A lone arginine stands out on this face of the target, a cyclic diguanosine monophosphate-binding protein from Gammaproteobacteria. Around it lie leucine-rich helices, a polar turn and several acidic side chains. The starting design is a 64-residue minibinder with three helices. All structures and binding effects described here come from computational prediction, and none has been measured.

Target sequence: MSEHRHFTRIEFDADTRISQGEDVWSVELIDISLNGVLFKQPENWLINPGKALFVNIHLSDQNIIKMECQLVHTTEEEVGCQCKHIDLDSITLLKRLVELNVGSEEMLERELSALIQ

Starting binder sequence: SIRKRFEELKEEVVAEGLSAEEIKDRFISAYRDFIEENNPSAETKRKARAILVFIFEEALRRAQ

Here is the predicted structure of the unmutated complex.
């Protein structure tokens, strides 16, 4: 509970899609946390800043982190969004992503072997 | 990109009908080749390891 007040930000390169209504943009993710996401401003970025943005981050075909976000800042290069809602499956995926990003190279084979069992 | 390389490997191992252990060996080998070929930063290596695990899990699921 209290440890989530200081959410770890990780830089990650994943197929990231932002939607608002029927509009969808593929964006370059800069970082992600339980607080929100930062991504590079795509070309032809036309959104309603008062409406929710839905963020889908594709770790794989079956593992998609989904966030409902609100726009909080935009520069010429970057867009920052605050997470307003994230479901339990997406929280679990994000926590696992954080764990894997602090893992060591020596443990990779053990991790894969454990997944076989 | 590194994600694209691992996604391609997933499709290959599923098509080849490999065992789980063979799939693991292929993914470990691909990771080591990526390191040797690109000499990436520590952060890039961490990102690659995280991506590999998720794609490997998918490869196992589809191979079953």
């Amino acid at each position: 509970m209290s440890e989530h007040r200081h959410f770890t930000r990780i830089e990650f390169d994943a197929d990231t899609r932002i939607s608002q209504g029927e509009d969808v943009w593929s964006v370059e993710l800069i970082d992600i946390s339980l607080n929100g996401v930062l991504f590079k401003q795509p070309e032809n970025w036309l959104i309603n800043p008062g409406k929710a943005l839905f963020v889908n981050i594709h770790l794989s075909d079956q593992n998609i982190i989904k966030m409902e976000c609100q726009l909080v800042h935009t520069t010429e290069e970057e867009v920052g969004c605050q997470c307003k809602h994230i479901d339990l499956d997406s929280i679990t995926l994000l926590k696992r992503l954080v764990e894997l990003n602090v893992g060591s190279e020596e443990m990779l084979e053990r991790e894969l072997s454990a997944l076989i069992q | 990109s590194i994600r694209k390389r691992f996604e391609e490997l997933k499709e290959e191992v599923v098509a080849e009908g490999l065992s789980a252990e063979e799939i693991k060996d292929r993914f470990i080998s691909a990771y080591r080749d990526f390191i040797e070929e690109n000499n990436p930063s520590a952060e890039t290596k961490r990102k690659a390891r995280a991506i590999l695990v998720f794609i490997f899990e998918e490869a196992l699921r589809r191979a079953q």

The binder's third helix supplies most of the interface, reaching target Phe12, Leu100, the arginine (Arg96) and the turn from Ser60 to Asn63. Helix 2 lies against the target's last helix, while helix 1 approaches target Asp61. Each step mutates the working design, meaning the best one so far.

## Step 1: Glu7 and Arg61

Mutating Glu7 to Gln and Arg61 to Tyr is predicted to be neutral. On helix 1, Gln7 replaces a close approach between negative charges with a hydrogen bond to target Asp61. On helix 3, Arg61 only grazes target Gln62, and the tyrosine finds no lasting partner. The effects may be small or may cancel, and neither mutation is kept.

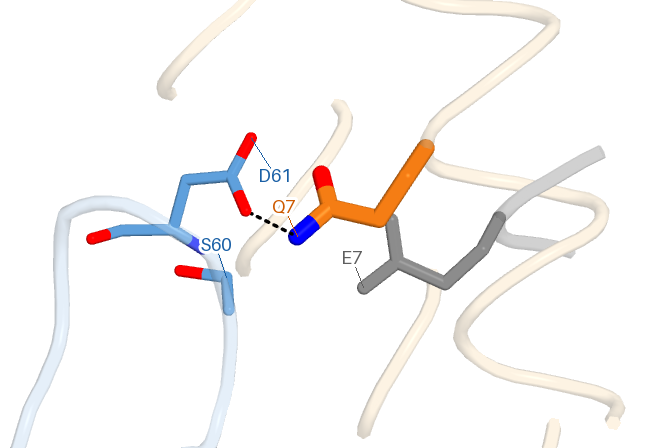
Binder Glu7 to Gln, with the old side chain in gray, the new one in orange, and target Ser60 and Asp61 in blue. These views use one predicted model apiece and draw its polar contacts as dashes; the text counts only contacts that most of the models share.

## Step 2: Ile28

Ile28 to Leu, on helix 2, leaves computed binding about the same. Both isomers rest against target Leu108, Glu109 and Leu112, which suggests that this patch accepts either branching pattern. The working design keeps isoleucine.

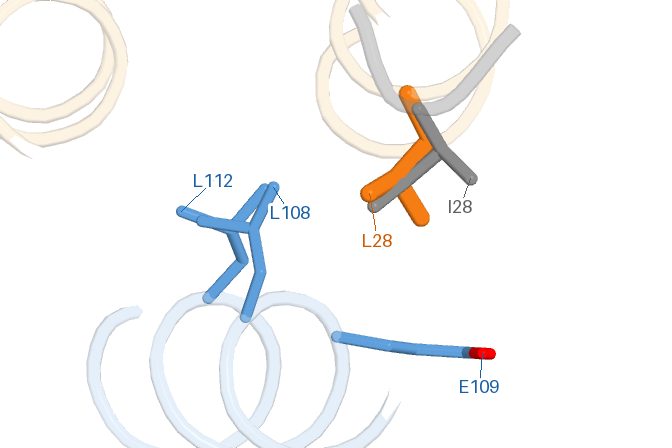
Binder Ile28 to Leu, beside target Leu108, Glu109 and Leu112.

## Step 3: Lys10

With Lys10 to Ala, predicted affinity decreases. The helix 1 lysine forms a salt bridge with target Asp61, which a methyl group cannot do. Losing that charge pair is a plausible cause, although the mutant cannot be placed reliably on the target. Lys10 stays.

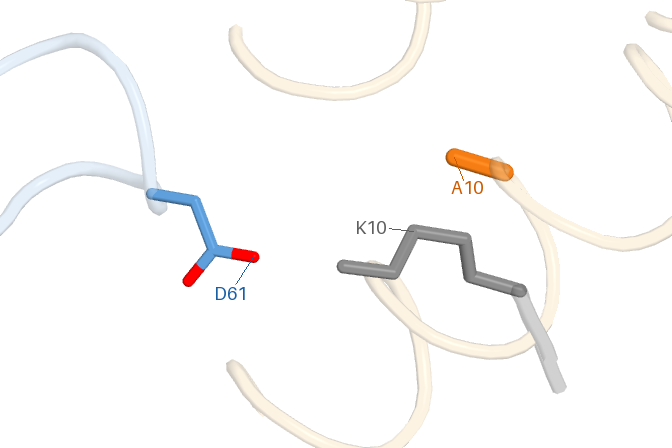
Binder Lys10 to Ala, with target Asp61.

## Step 4: Glu57

Glu57 to Tyr is computed to be unfavorable and is dropped. This helix 3 glutamate pairs with target Arg96 and touches target Leu115. Tyrosine removes the complementary charge and adds a bulky ring. Either could matter, but the modelled complex is too uncertain to show what the ring does.

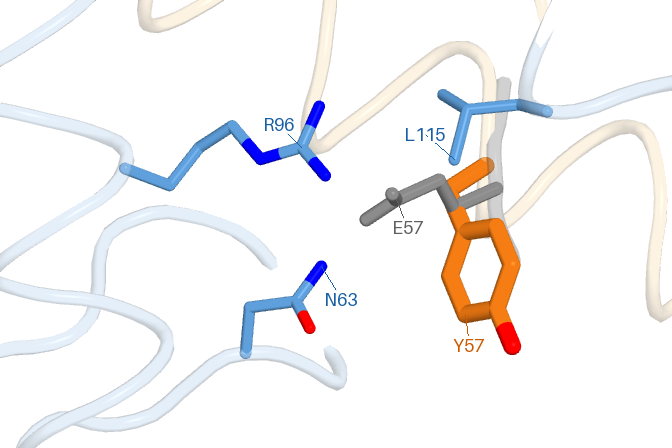
Binder Glu57 to Tyr, with target Asn63, Arg96 and Leu115.

## Step 5: Glu7

Shortening Glu7 to Asp makes no appreciable difference to predicted affinity. The shorter acid no longer sits close to target Asp61 and has no persistent contact of its own. The apparent repulsion from binder Glu7 therefore seems to cost little, and the working design is unchanged.

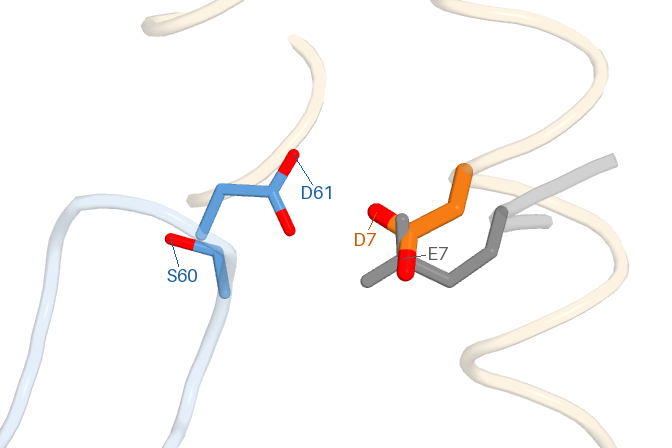
Binder Glu7 to Asp, with target Ser60 and Asp61.

## Step 6: Ile28 and Arg62

Combining Ile28 to Leu with Arg62 to Glu gives a better predicted binder, and both mutations are carried forward. Leu28 covers the same target residues as isoleucine. Near the end of helix 3, Arg62 has no stable partner, whereas Glu62 hydrogen bonds to target Gln62. On helix 1, Arg3 gains salt bridges to target Asp15 and Asp61 and contact with target Ser60, while binder Lys10 loses its bridge.

Since Leu28 alone was neutral, Glu62 is the likelier source of the gain, though it may depend on the pairing.

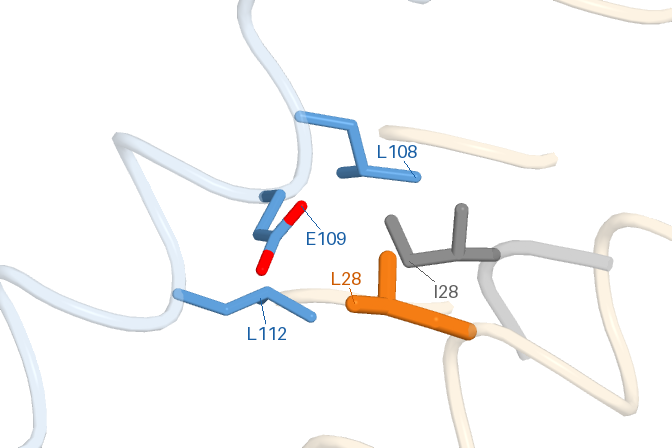
Binder Ile28 to Leu, shown with target Leu108, Glu109 and Leu112.

## Step 7: Glu57 and Glu58

When Glu57 to Leu is paired with Glu58 to Thr, computed binding goes down. Leu57 still touches target Leu115 but cannot form the salt bridge to target Arg96. Thr58 gives up the glutamate's hydrogen bonds to target Ser60 and Asn63. The binder also shifts on the target, and its Arg3 loses contacts. Both polar losses could contribute, so neither mutation can be singled out. The pair is discarded.

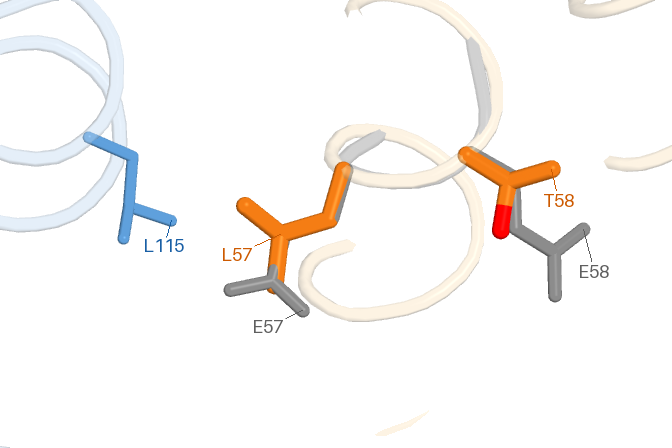
Binder Glu57 to Leu and Glu58 to Thr, with target Leu115 and the old binder overlaid on the new pose.

## Step 8: Ala50

Ala50 to Phe is predicted to be strongly deleterious. The alanine, on helix 3, lightly touches target Phe12, Leu97 and Leu100. Such greasy surroundings might seem to invite a larger side chain, but no dependable binding arrangement emerges with the ring. Probably the helix lies too close to the target to make room. Alanine remains.

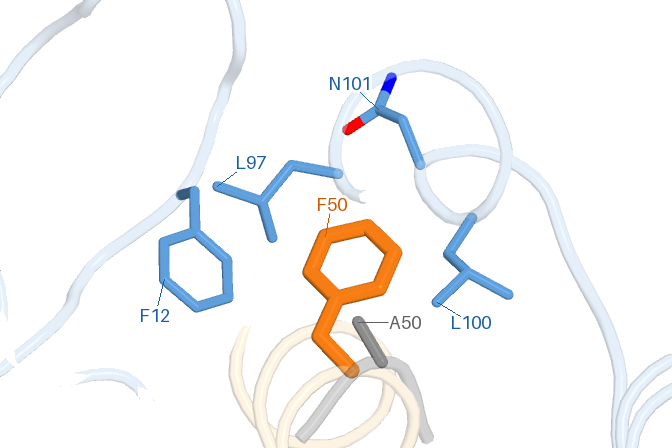
Binder Ala50 to Phe, with target Phe12, Leu97, Leu100 and Asn101.

## Step 9: Phe54

Enlarging Phe54 to Trp gives a far poorer predicted binder. One helical turn beyond Ala50, the phenylalanine nestles among target Leu59, Arg96, Leu97 and Leu100. The mutant's placement is uncertain, but a reasonable inference is that the larger indole, with its polar NH, fits this mostly nonpolar pocket badly. Phe54 is retained.

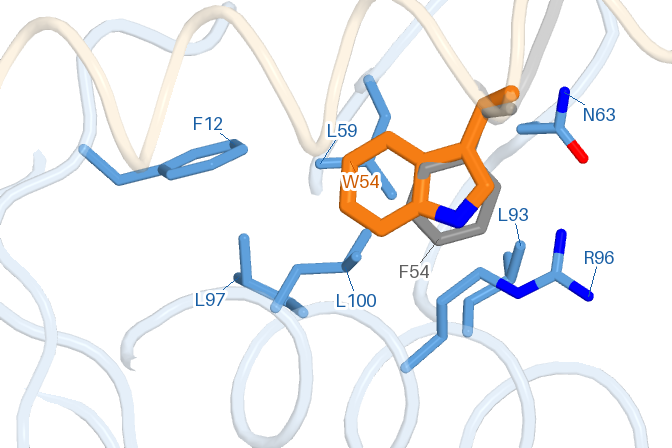
Binder Phe54 to Trp, with target residues including Leu59, Arg96, Leu97 and Leu100.

## Step 10: Leu52

After Leu52 to Tyr, on helix 3, predicted affinity decreases. Either side chain lies against target Leu108 and Leu112, and the small contact changes at binder Arg3 and Arg49 do not clearly explain the result. A rigid ring with a hydroxyl may suit this aliphatic patch less well. The leucine stays.

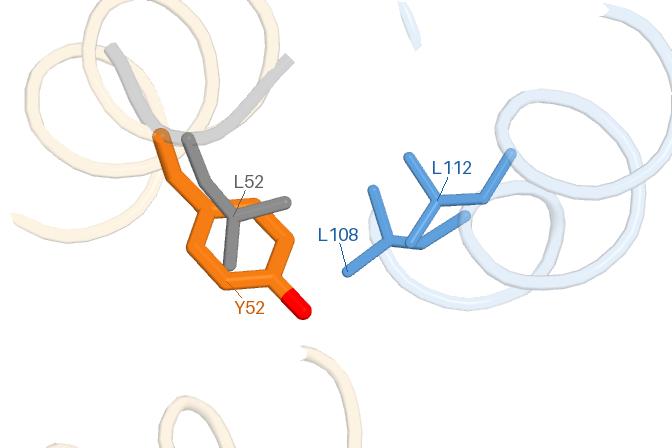
Binder Leu52 to Tyr, beside target Leu108 and Leu112.

## Step 11: Ile51

Ile51 to Leu is computed to be favorable and joins the working design. Both residues contact target Phe12 from helix 3, so the visible differences lie elsewhere. Binder Arg3 trades several contacts for hydrogen bonds to the backbone of target Asp13 and Leu59, and binder Lys10 regains its bridge to target Asp61. Leucine's shape or greater helix propensity may help the binder settle into this arrangement.

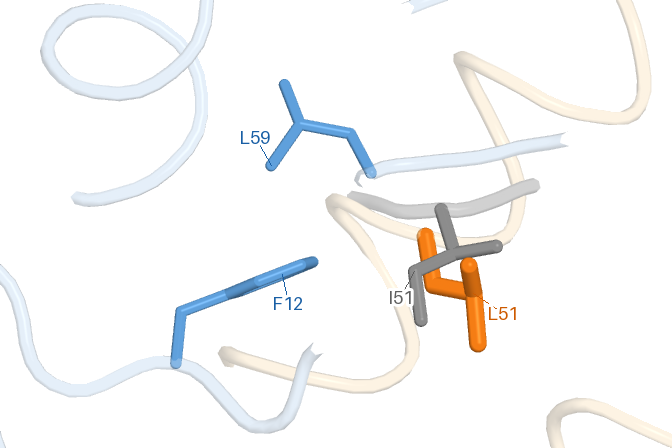
Binder Ile51 to Leu, with target Phe12 and Leu59.

## Step 12: Arg3

Changing Arg3 to Phe makes computed binding go down. The ring leans on target Asp13 but cannot donate the arginine's hydrogen bonds to the target backbone, which probably accounts for the loss. Elsewhere, target Glu105 switches its salt bridge from binder Lys45 to binder Arg32. The working design keeps Arg3.

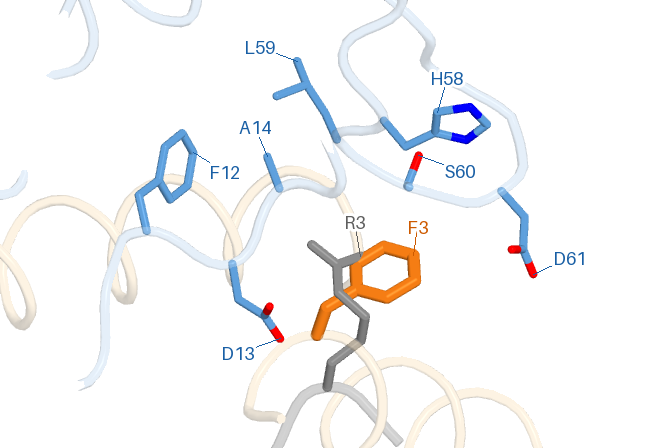
Binder Arg3 to Phe, with the target stretches Phe12 through Ala14 and His58 through Asp61.

## Step 13: Glu62

With Glu62 to His, predicted affinity decreases sharply, so glutamate stays. Histidine still hydrogen bonds to target Gln62, meaning that this bond alone cannot explain the preference. Farther away, binder Arg3 loses its backbone hydrogen bonds and binder Lys24 its salt bridge to target Glu109. As in step 6, an acid here goes with a better engaged Arg3, perhaps because the charge helps position helix 1.

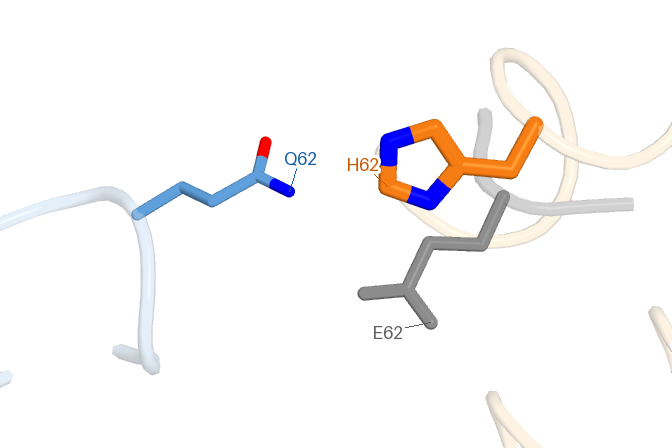
Binder Glu62 to His, next to target Gln62.

## Step 14: Glu58

Trimming Glu58 to Asp is predicted to be beneficial, and the mutation is adopted. Both acids hydrogen bond to target Ser60 and Asn63 and to the backbone of target Asp61 and Gln62, despite the nearby charge of Asp61. With the partners unchanged, the gain may come from a shorter, less flexible side chain fitting the turn more easily. Binder Arg3 also reaches the backbone of target His58, and binder Arg61 settles against target Gln62.

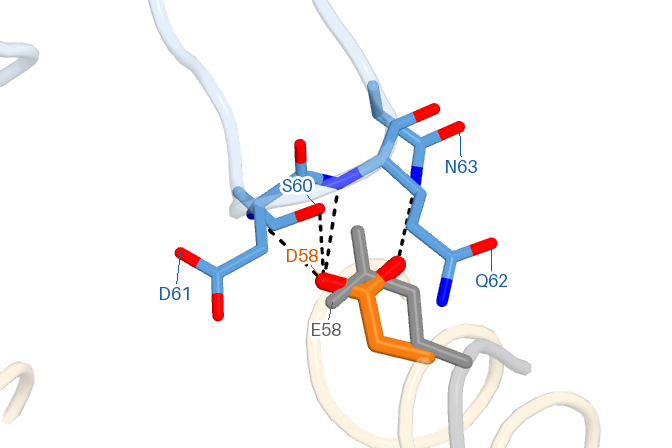
Binder Glu58 to Asp, with target Ser60, Asp61, Gln62 and Asn63.

## Step 15: Lys47

The Lys47 to His variant is a poorer predicted binder and is set aside. Early in helix 3, the lysine lies along target Glu11. Histidine meets target Phe12 and Asp13 instead, and binder Ala50 loses contact with target Leu100. A flexible, positive side chain plausibly suits this acidic loop better than a mostly neutral ring.

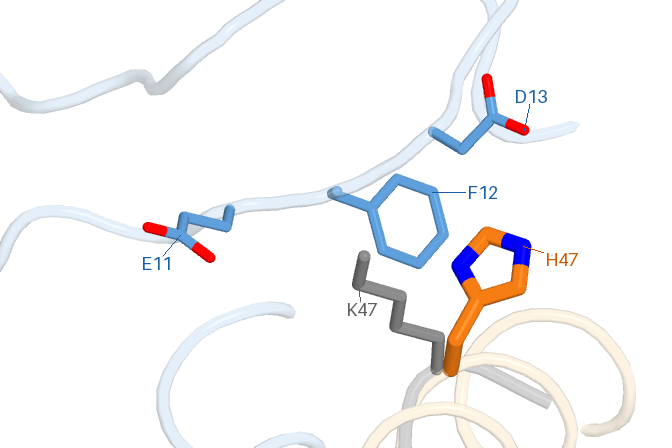
Binder Lys47 to His, with target Glu11, Phe12 and Asp13.

## Step 16: Val53 and Asp58

Together, Val53 to Ile and Asp58 to Glu are computed to be highly unfavorable. Valine touches target Leu100 from mid-helix 3, and isoleucine extends to target Leu108 and Glu111 as well. Glu58 lacks the hydrogen bond to target Asn63 here, and binder Arg3 lets go of the target backbone.

Undoing step 14 likely explains part of the drop. Ile53 may add crowding, but it is not tested alone. Neither mutation is kept.

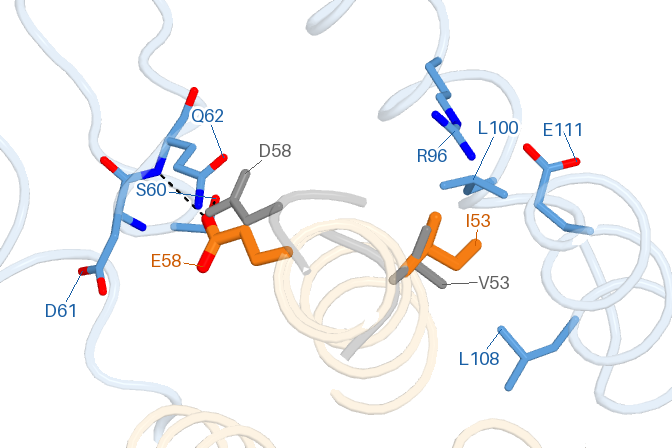
Binder Val53 to Ile and Asp58 to Glu, with target residues including Ser60, Gln62, Leu100, Leu108 and Glu111.

## Step 17: Lys10 and Glu57

Lys10 to Phe plus Glu57 to Lys is predicted to be deleterious. Phe10 loses the bridge to target Asp61 and finds nothing in its place. Lys57 keeps contact with target Leu115 but puts a positive charge where target Arg96 had an acidic partner. The result agrees with steps 3 and 4, though each mutation's share is unknown, and both are dropped.

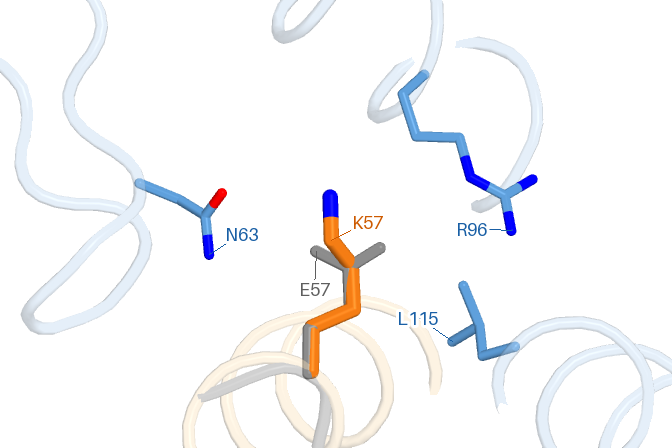
Binder Glu57 to Lys, with target Asn63, Arg96 and Leu115.

## Step 18: Asp58

On mutating Asp58 to Asn, computed binding goes down steeply. The amide removes the like-charge approach to target Asp61, but of the aspartate's hydrogen bonds it keeps only the one to target Ser60. Asparagine swaps an accepting oxygen for a donating NH2, a likely mismatch for a turn that offers backbone NH groups. Binder Phe54 also loses contact with target Leu100. Aspartate stays.

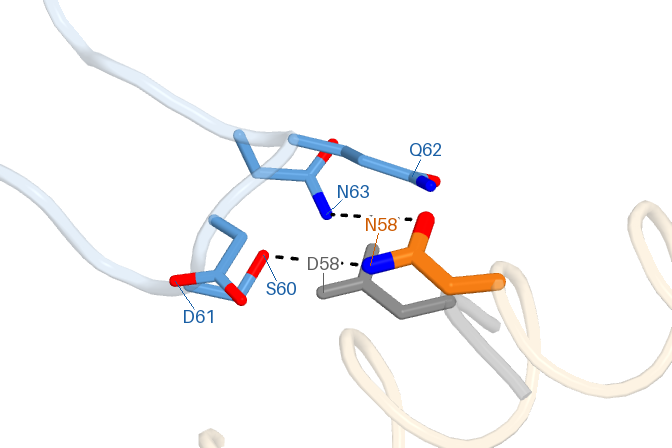
Binder Asp58 to Asn, with target Ser60, Asp61, Gln62 and Asn63.

## The resulting design

The best design overall is the one from step 14, carrying Ile28 to Leu, Ile51 to Leu, Glu58 to Asp and Arg62 to Glu. It is a far better predicted binder than the start, and its interface is modelled with confidence.

Final binder sequence: SIRKRFEELKEEVVAEGLSAEEIKDRFLSAYRDFIEENNPSAETKRKARALLVFIFEDALREAQ

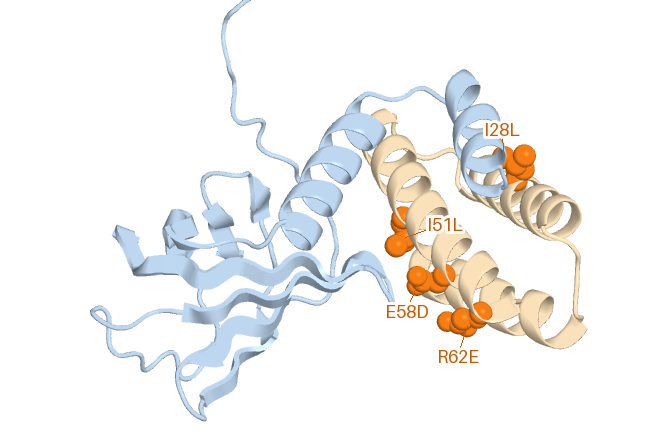
The whole final complex, with the target in pale blue, the binder in pale orange and the side chains that differ from the start as orange spheres.

## What this target wants

The predictions favor a closely fitted nonpolar face on binder helix 3: small Ala50 and Val53 against target Leu100, Phe54 in the leucine-lined pocket, Leu51 on target Phe12 and Leu52 on target Leu112. Binder position 28 accepts Leu or Ile in the starting background. Binder Phe56 and Leu60 cover target Leu115 and Ile116, although neither is varied here.

Around that face, the models prefer specific charges on the binder. Position 58 does best with a carboxylate, ideally Asp, in the target's Ser60 to Asn63 turn. Glu57 complements target Arg96, and Glu is preferred at binder position 62. On the positive side, Arg3 hydrogen bonds to the target backbone, Lys10 pairs with target Asp61, and Lys47 lies along target Glu11.

The predictions argue against larger aromatic rings at binder positions 50, 52 and 54, and against removing the charged partners of target Arg96 and Asp61. They also discourage neutralizing an acid just because it sits near another one. Relieving that approach at binder position 7 brings no computed gain, and at position 58 it sacrifices hydrogen bonds and much of the predicted affinity.